# Nanobody mutations against an ACT domain-containing protein

The target is an ACT domain-containing protein from the PVC group: MGSTLFFLYEDRPGVIGAIGRLLADAHINIEDMRNPHDRETNRSLAILKVNQQVSTEVMERIRTEITARAAFYIKF

The starting nanobody, numbered sequentially along its chain, is: QVQLVESGGGLVQAGGSLRLSCAASGFTVIDELMYWYRQAPGKEREWVAAILPGGGVTEYADSVKGRFTISRDNAKNTVYLQMNSLKPEDTAVYYCYVDYGGEYWGQGTQVTVSA

The predicted pose of the binder on its target:
Amino acid sequence: MGSTLFFLYEDRPGVIGAIGRLLADAHINIEDMRNPHDRETNRSLAILKVNQQVSTEVMERIRTEITARAAFYIKF
Amino acid sequence: QVQLVESGGGLVQAGGSLRLSCAASGFTVIDELMYWYRQAPGKEREWVAAILPGGGVTEYADSVKGRFTISRDNAKNTVYLQMNSLKPEDTAVYYCYVDYGGEYWGQGTQVTVSA
Repeated sequence: MGSTLFFLYEDRPGVIGAIGRLLADAHINIEDMRNPHDRETNRSLAILKVNQQVSTEVMERIRTEITARAAFYIKF
Repeated sequence: QVQLVESGGGLVQAGGSLRLSCAASGFTVIDELMYWYRQAPGKEREWVAAILPGGGVTEYADSVKGRFTISRDNAKNTVYLQMNSLKPEDTAVYYCYVDYGGEYWGQGTQVTVSA
């Protein structure tokens, strides 16, 4: 059963890389990803479909490492 | 206190249109990432659309892209979902959602699309 993850963050280099690394460290595969960017606010949203449920611990590690303004997931 | 109230649902024939509204109070919609989700009977809740804070940048689930449009009216502190070319599979309860120091959901509004 998969999940869709949302991370809103201040746009800067390295954020997508960090998300990918942290998910890989947890043995979670990214099945689909979109990364809209708002030039007016310089904020980006990472929307990731992953192949399994993501623990609160993993979500918090990602949120903290990327300094996400908002993080959210919905289980399937 | 944060509150979200959806309205605008109803019964419509396939190919028709509806416009949903999400009136927000307790925060300013332009400052927050606002979402629409839906839940069909016997299924899990699924993401439909999102609008980023500040700008007009939007994203959509593949199943609705090109047919649905999320927008907001900052003066009314309201988020909209314009639903065009509706299909029977769009039948669901539609929810507005925000993460504002916690998870806030509206009560939902029923959309029913008949063949």

Every structure and outcome here is a computed prediction, with no lab measurement behind it.

## V57->T

The nanobody's V57, in CDR2, rests against D38 in a target loop. What does threonine do here?

The variant outperforms the starting design in silico and becomes the running best. T57 hydrogen-bonds to target D38 and the backbone of H37, while nanobody G56 and L52 also gain contacts. Threonine probably suits this polar loop because it adds a hydroxyl while keeping valine's shape.

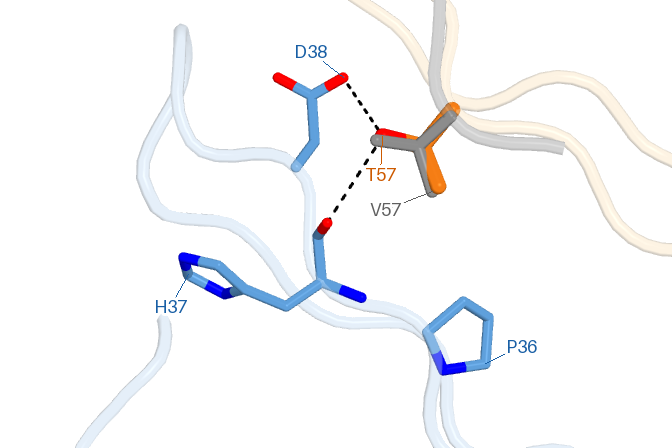
V57->T beside target P36, H37 and D38, with the old side chain gray, the new one orange and target residues blue. Each close-up shows one of several predicted models, with close polar atoms joined by dashes; the discussion ignores those that don't recur across predictions.

## Y35->K

Y35, in CDR1, lies against the target's F6. How does lysine compare?

Predicted affinity is far lower than for the running best, and the complex cannot be modelled reliably. A positive charge is probably costly beside this nonpolar part of the target's sheet.

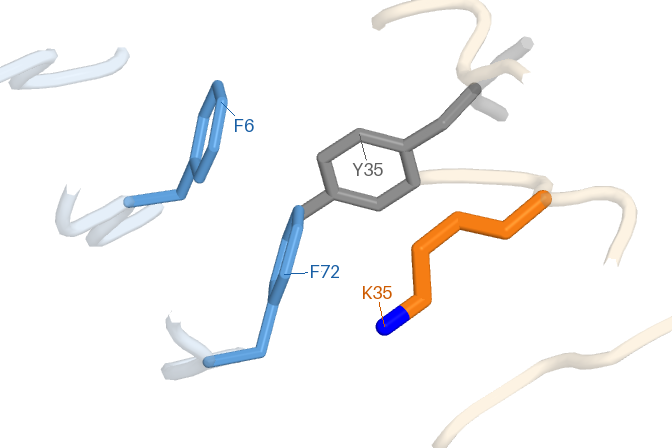
Y35->K near target F6 and F72.

## G55->R + E59->Q

In CDR2, G55 makes backbone hydrogen bonds to target D38 and E40, and E59 contacts target P36 and I47. What follows from changing both?

The variant is predicted to bind far worse, with no dependable binding geometry. Arginine may crowd the loop, or glutamine may weaken the attraction to nearby target R34, but the pair cannot separate these effects.

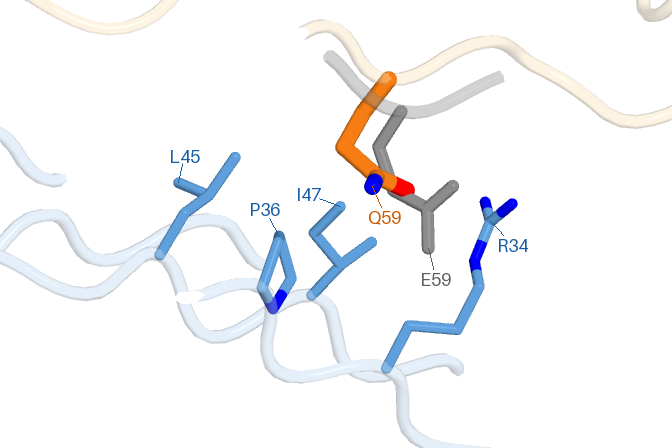
E59->Q among target R34, P36, L45 and I47.

## D99->N

D99, in CDR3, forms a salt bridge with target R63 and a hydrogen bond to the backbone of target A71. What happens without its charge?

Predicted affinity is about unchanged, and the running best stays. N99 only grazes target A71 and F72, and nanobody T57 loses its backbone bond to target D38. The salt bridge apparently contributes little.

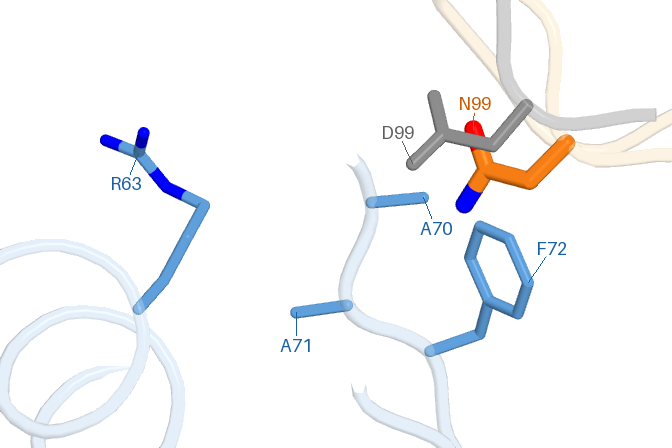
D99->N near target R63, A70, A71 and F72.

## D31->W

D31, in CDR1, sits at the fringe of target R43 and R69. How does tryptophan fare there?

It underperforms by a wide margin in silico, leaving the nanobody's placement uncertain. Such light contacts explain little, though a bulky ring may fit poorly or the acid's attraction to the arginines may be missed.

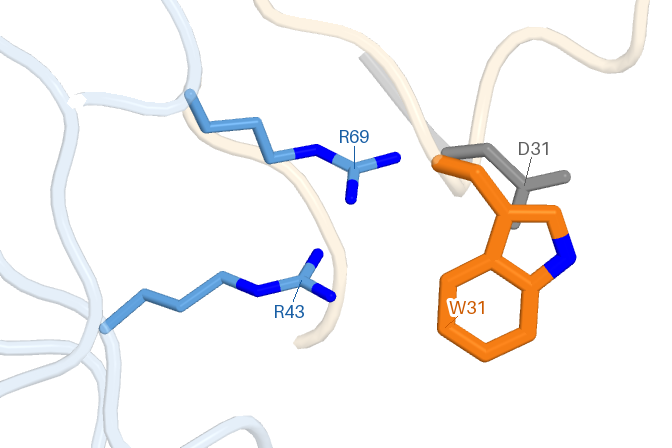
D31->W near target R43 and R69.

## L52->V

L52, in CDR2, nestles against target L8, D38 and L45. What does a shorter hydrophobic side chain do?

The variant is predicted to bind much worse, and no reliable complex emerges. Valine probably lacks the reach to fill the space beside the two target leucines.

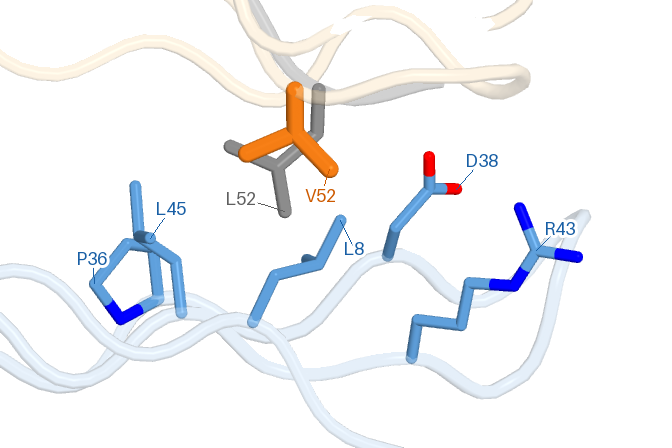
L52->V among target L8, P36, D38, R43 and L45.

## Y35->F + G55->Y

Nanobody Y35 touches target F6, while the G55 backbone bonds to target D38 and E40. How do these two aromatic replacements compare with the running best?

Together they give far lower predicted affinity and an unresolved binding mode. Adding a ring to glycine is the more drastic chemical change, but the loss of Y35's hydroxyl could also matter.

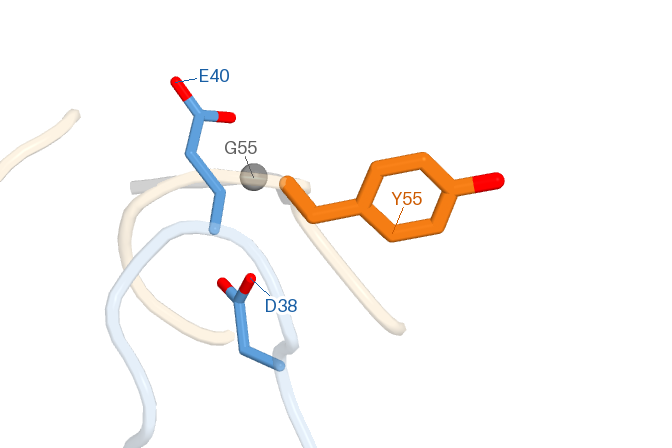
G55->Y beside target D38 and E40.

## D31->Y

The nanobody's D31 only brushes target R43 and R69. What is the effect of tyrosine?

Predicted binding is much weaker, without a trustworthy model of the complex. Tyrosine, like tryptophan, trades a small acid for a large ring, and either the size or the lost charge could be responsible.

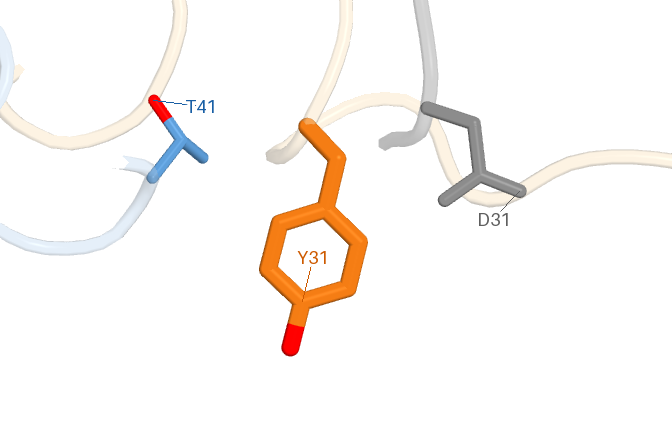
D31->Y near target T41.

## L33->V

L33, in CDR1, meets L8 and L45 on the target's strands. How does valine perform in its place?

This variant falls far behind in silico and has no well-defined position on the target. As at nanobody position 52, shortening the leucine probably leaves a gap in a shared hydrophobic cluster.

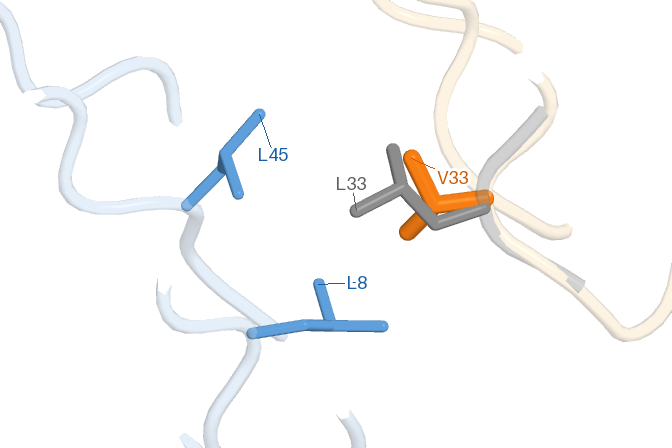
L33->V laid onto the earlier design's pose, with target L8 and L45.

## T57->H

Nanobody T57 fits against target H37 and D38 and hydrogen-bonds to both. What does histidine, another polar residue, do?

It is predicted to bind far worse, and the interface becomes uncertain. Polarity alone seems insufficient, since the larger ring probably cannot reproduce threonine's close fit.

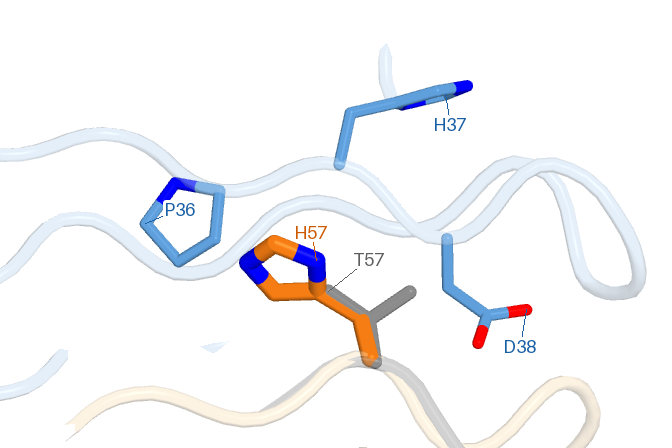
T57->H laid onto the earlier design's pose, with target P36, H37 and D38.

## G55->L + T57->V

Nanobody G55 bonds through its backbone to target D38 and E40, and T57 bonds to target H37 and D38. What if both become hydrophobic?

The pair heavily underperforms the running best in silico, yielding no credible complex. Valine gives up the hydroxyl that helped earlier, and leucine may crowd the loop, though their shares are unknown.

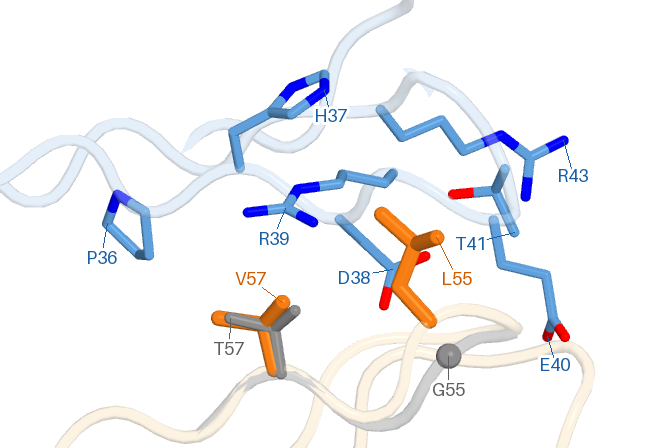
G55->L + T57->V laid onto the earlier design's pose, with the target loop from P36 to T41 and R43.

## G55->L

Here only nanobody G55, with its backbone bonds to target D38 and E40, is replaced. How does leucine fare with T57 kept?

Predicted affinity is again far lower, and the binding geometry is unreliable. This mutation is enough by itself, which suggests that the CDR2 turn needs glycine's small size or backbone freedom.

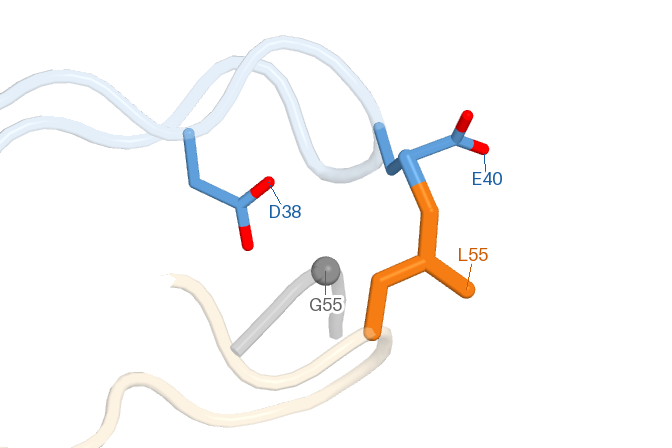
G55->L beside target D38 and E40.

## L52->S

Nanobody L52 contacts target L8, D38 and L45. What does a small polar residue do here?

Serine is predicted to bind much worse, with no convincing placement on the target. Both it and valine remove nonpolar bulk, so leucine's ability to fill this space probably matters.

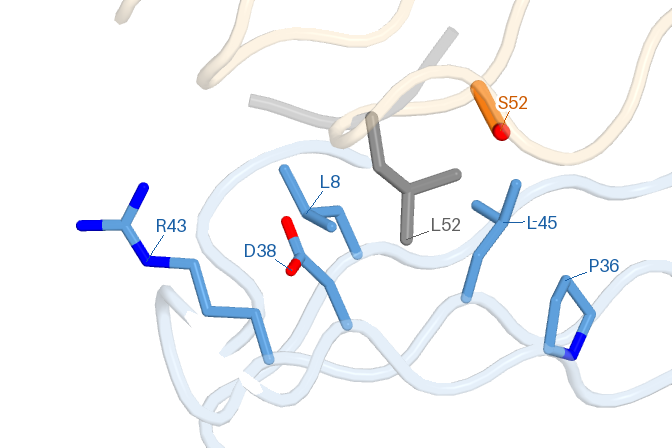
L52->S among target L8, P36, D38, R43 and L45.

## G54->D

G54, in CDR2, lightly touches target D38, E40 and T41. How does aspartate compare?

The variant underperforms sharply in silico, and its complex is poorly defined. The new acid may be repelled by the target's two acids, or the turn may need glycine here too.

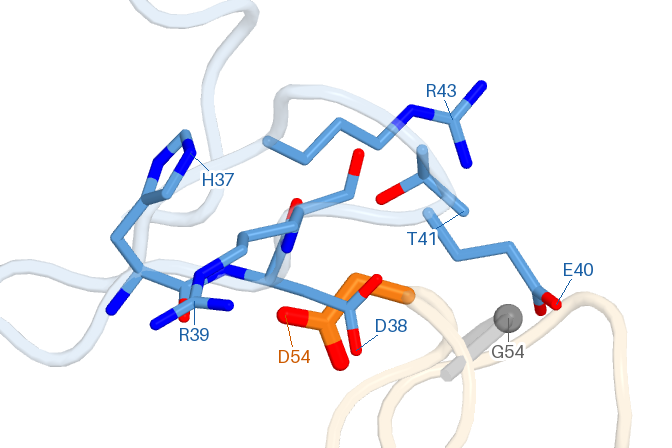
G54->D laid onto the earlier design's pose, with the target loop from H37 to T41 and R43.

## Y97->F

Y97, in CDR3, leans on the target's F72. What does removing its hydroxyl do?

Predicted affinity is higher, and this variant, which retains T57, becomes the running best. F97 still contacts target F72, while nanobody T57 loses its backbone bond to target D38 and nanobody D99 loses its salt bridge to target R63. The contacts do not explain the gain, though a wholly nonpolar ring may suit this surface better.

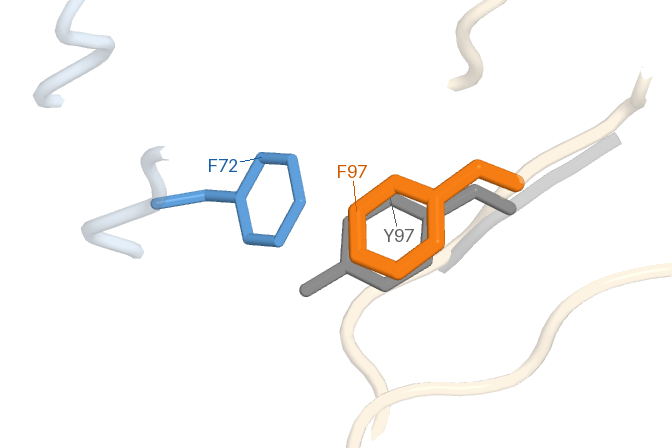
Y97->F against target F72.

## G55->L

In the running best, which now carries F97, the G55 backbone bonds to target D38. What does leucine do in this setting?

The variant is predicted to bind far worse. L55 makes backbone bonds to target D38 and E40 and rests against E40. However, nanobody G56 loses its bond to target D38, T57 its bond to target H37, and Y35 its contact with target F72. The added side chain seems to disturb its neighbors' fit.

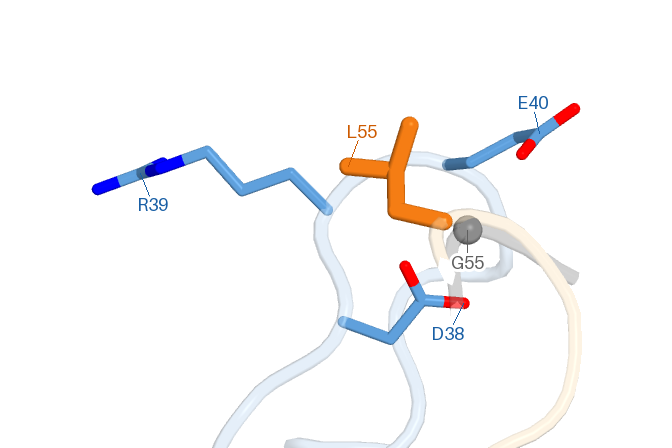
G55->L beside target D38, R39 and E40.

## L33->P

Nanobody L33 sits against target L8 and L45. What follows from proline?

Predicted affinity is much lower, and no dependable complex forms in the model. Proline lacks leucine's reach, as valine does, and may also distort the backbone.

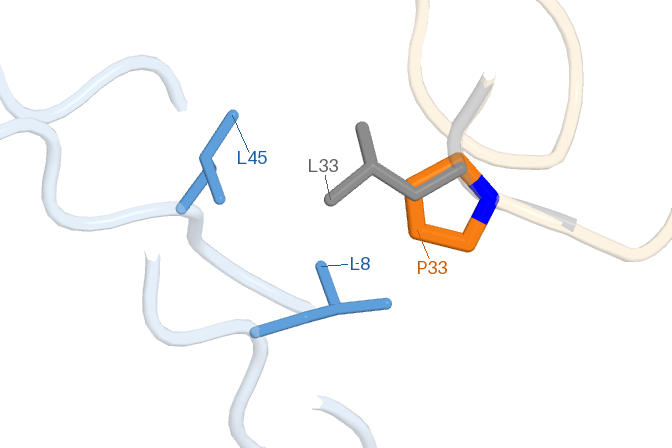
L33->P laid onto the earlier design's pose, with target L8 and L45.

## Y35->S + D99->V

Nanobody Y35 contacts target F6 and F72, while D99 just skims target A71. How does the pair of serine and valine perform?

It outperforms the running best in silico and takes its place. S35 makes no consistent target contact, but V99 settles against target A70 and F72. Nanobody L33 also reaches F72, while Y37 and E103 lose touch with it, and nanobody D62 is no longer close to the like charge of target D32. Hydrophobic repacking around F72 plausibly helps, though neither mutation can be credited alone.

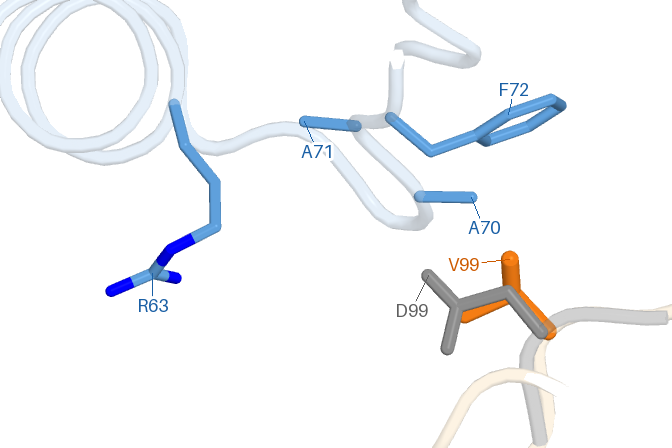
D99->V near target R63, A70, A71 and F72.

## F97->Y + V99->D

Nanobody F97 touches target F72, and V99 touches target A70 and F72. What happens when both revert while S35 stays?

The variant is predicted to bind far worse, so the running best stands. Y97 and D99 both contact target F72, but position 99 no longer engages A70. This patch probably prefers nonpolar partners, although the two reversions are not separated.

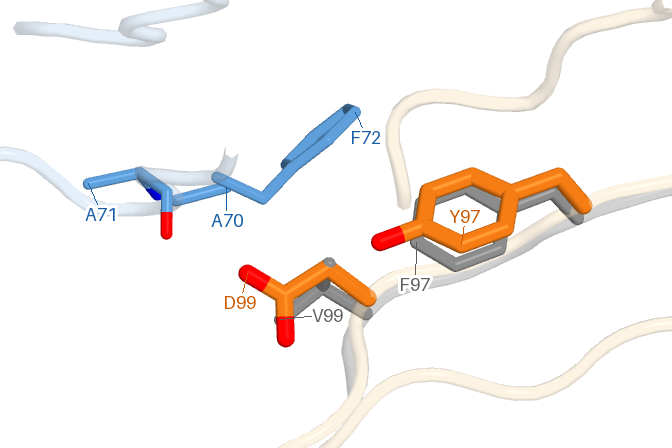
F97->Y + V99->D near target A70, A71 and F72.

## The final design

The overall best carries Y35->S + V57->T + Y97->F + D99->V. It is predicted to bind far better than the starting nanobody, with a confidently modelled interface.

Its sequence is: QVQLVESGGGLVQAGGSLRLSCAASGFTVIDELMSWYRQAPGKEREWVAAILPGGGTTEYADSVKGRFTISRDNAKNTVYLQMNSLKPEDTAVYYCFVVYGGEYWGQGTQVTVSA

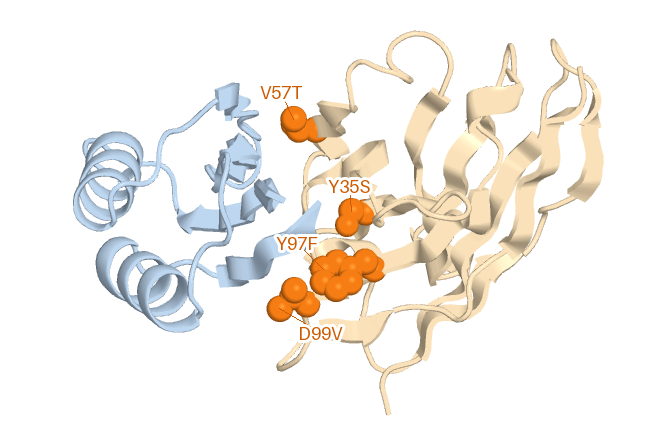
The final complex, with the target pale blue, the nanobody pale orange and the side chains that differ from the start as orange spheres.

## What this target wants from a binder

On the target's sheet, the predictions favor hydrophobic side chains with enough reach. Nanobody L33 and L52 cover target L45, with L52 and P53 also meeting L8, and every shorter replacement for either leucine fares much worse. Target A70 and F72 suit the nonpolar combination of F97 and V99, accompanied by a small S35. Framework Y37 and W47 cover target F6, I47 and I74, though neither is varied.

At the target's H37–E40 loop, the predictions favor a compact CDR2, with glycines at 54 and 55 and threonine's hydroxyl at 57. Nanobody E59 and D62 form modelled salt bridges with target R34, but their individual value is untested.

The predictions argue against large aromatics at nanobody position 31, lysine at 35, aspartate at 54, bulky side chains at 55 and histidine at 57.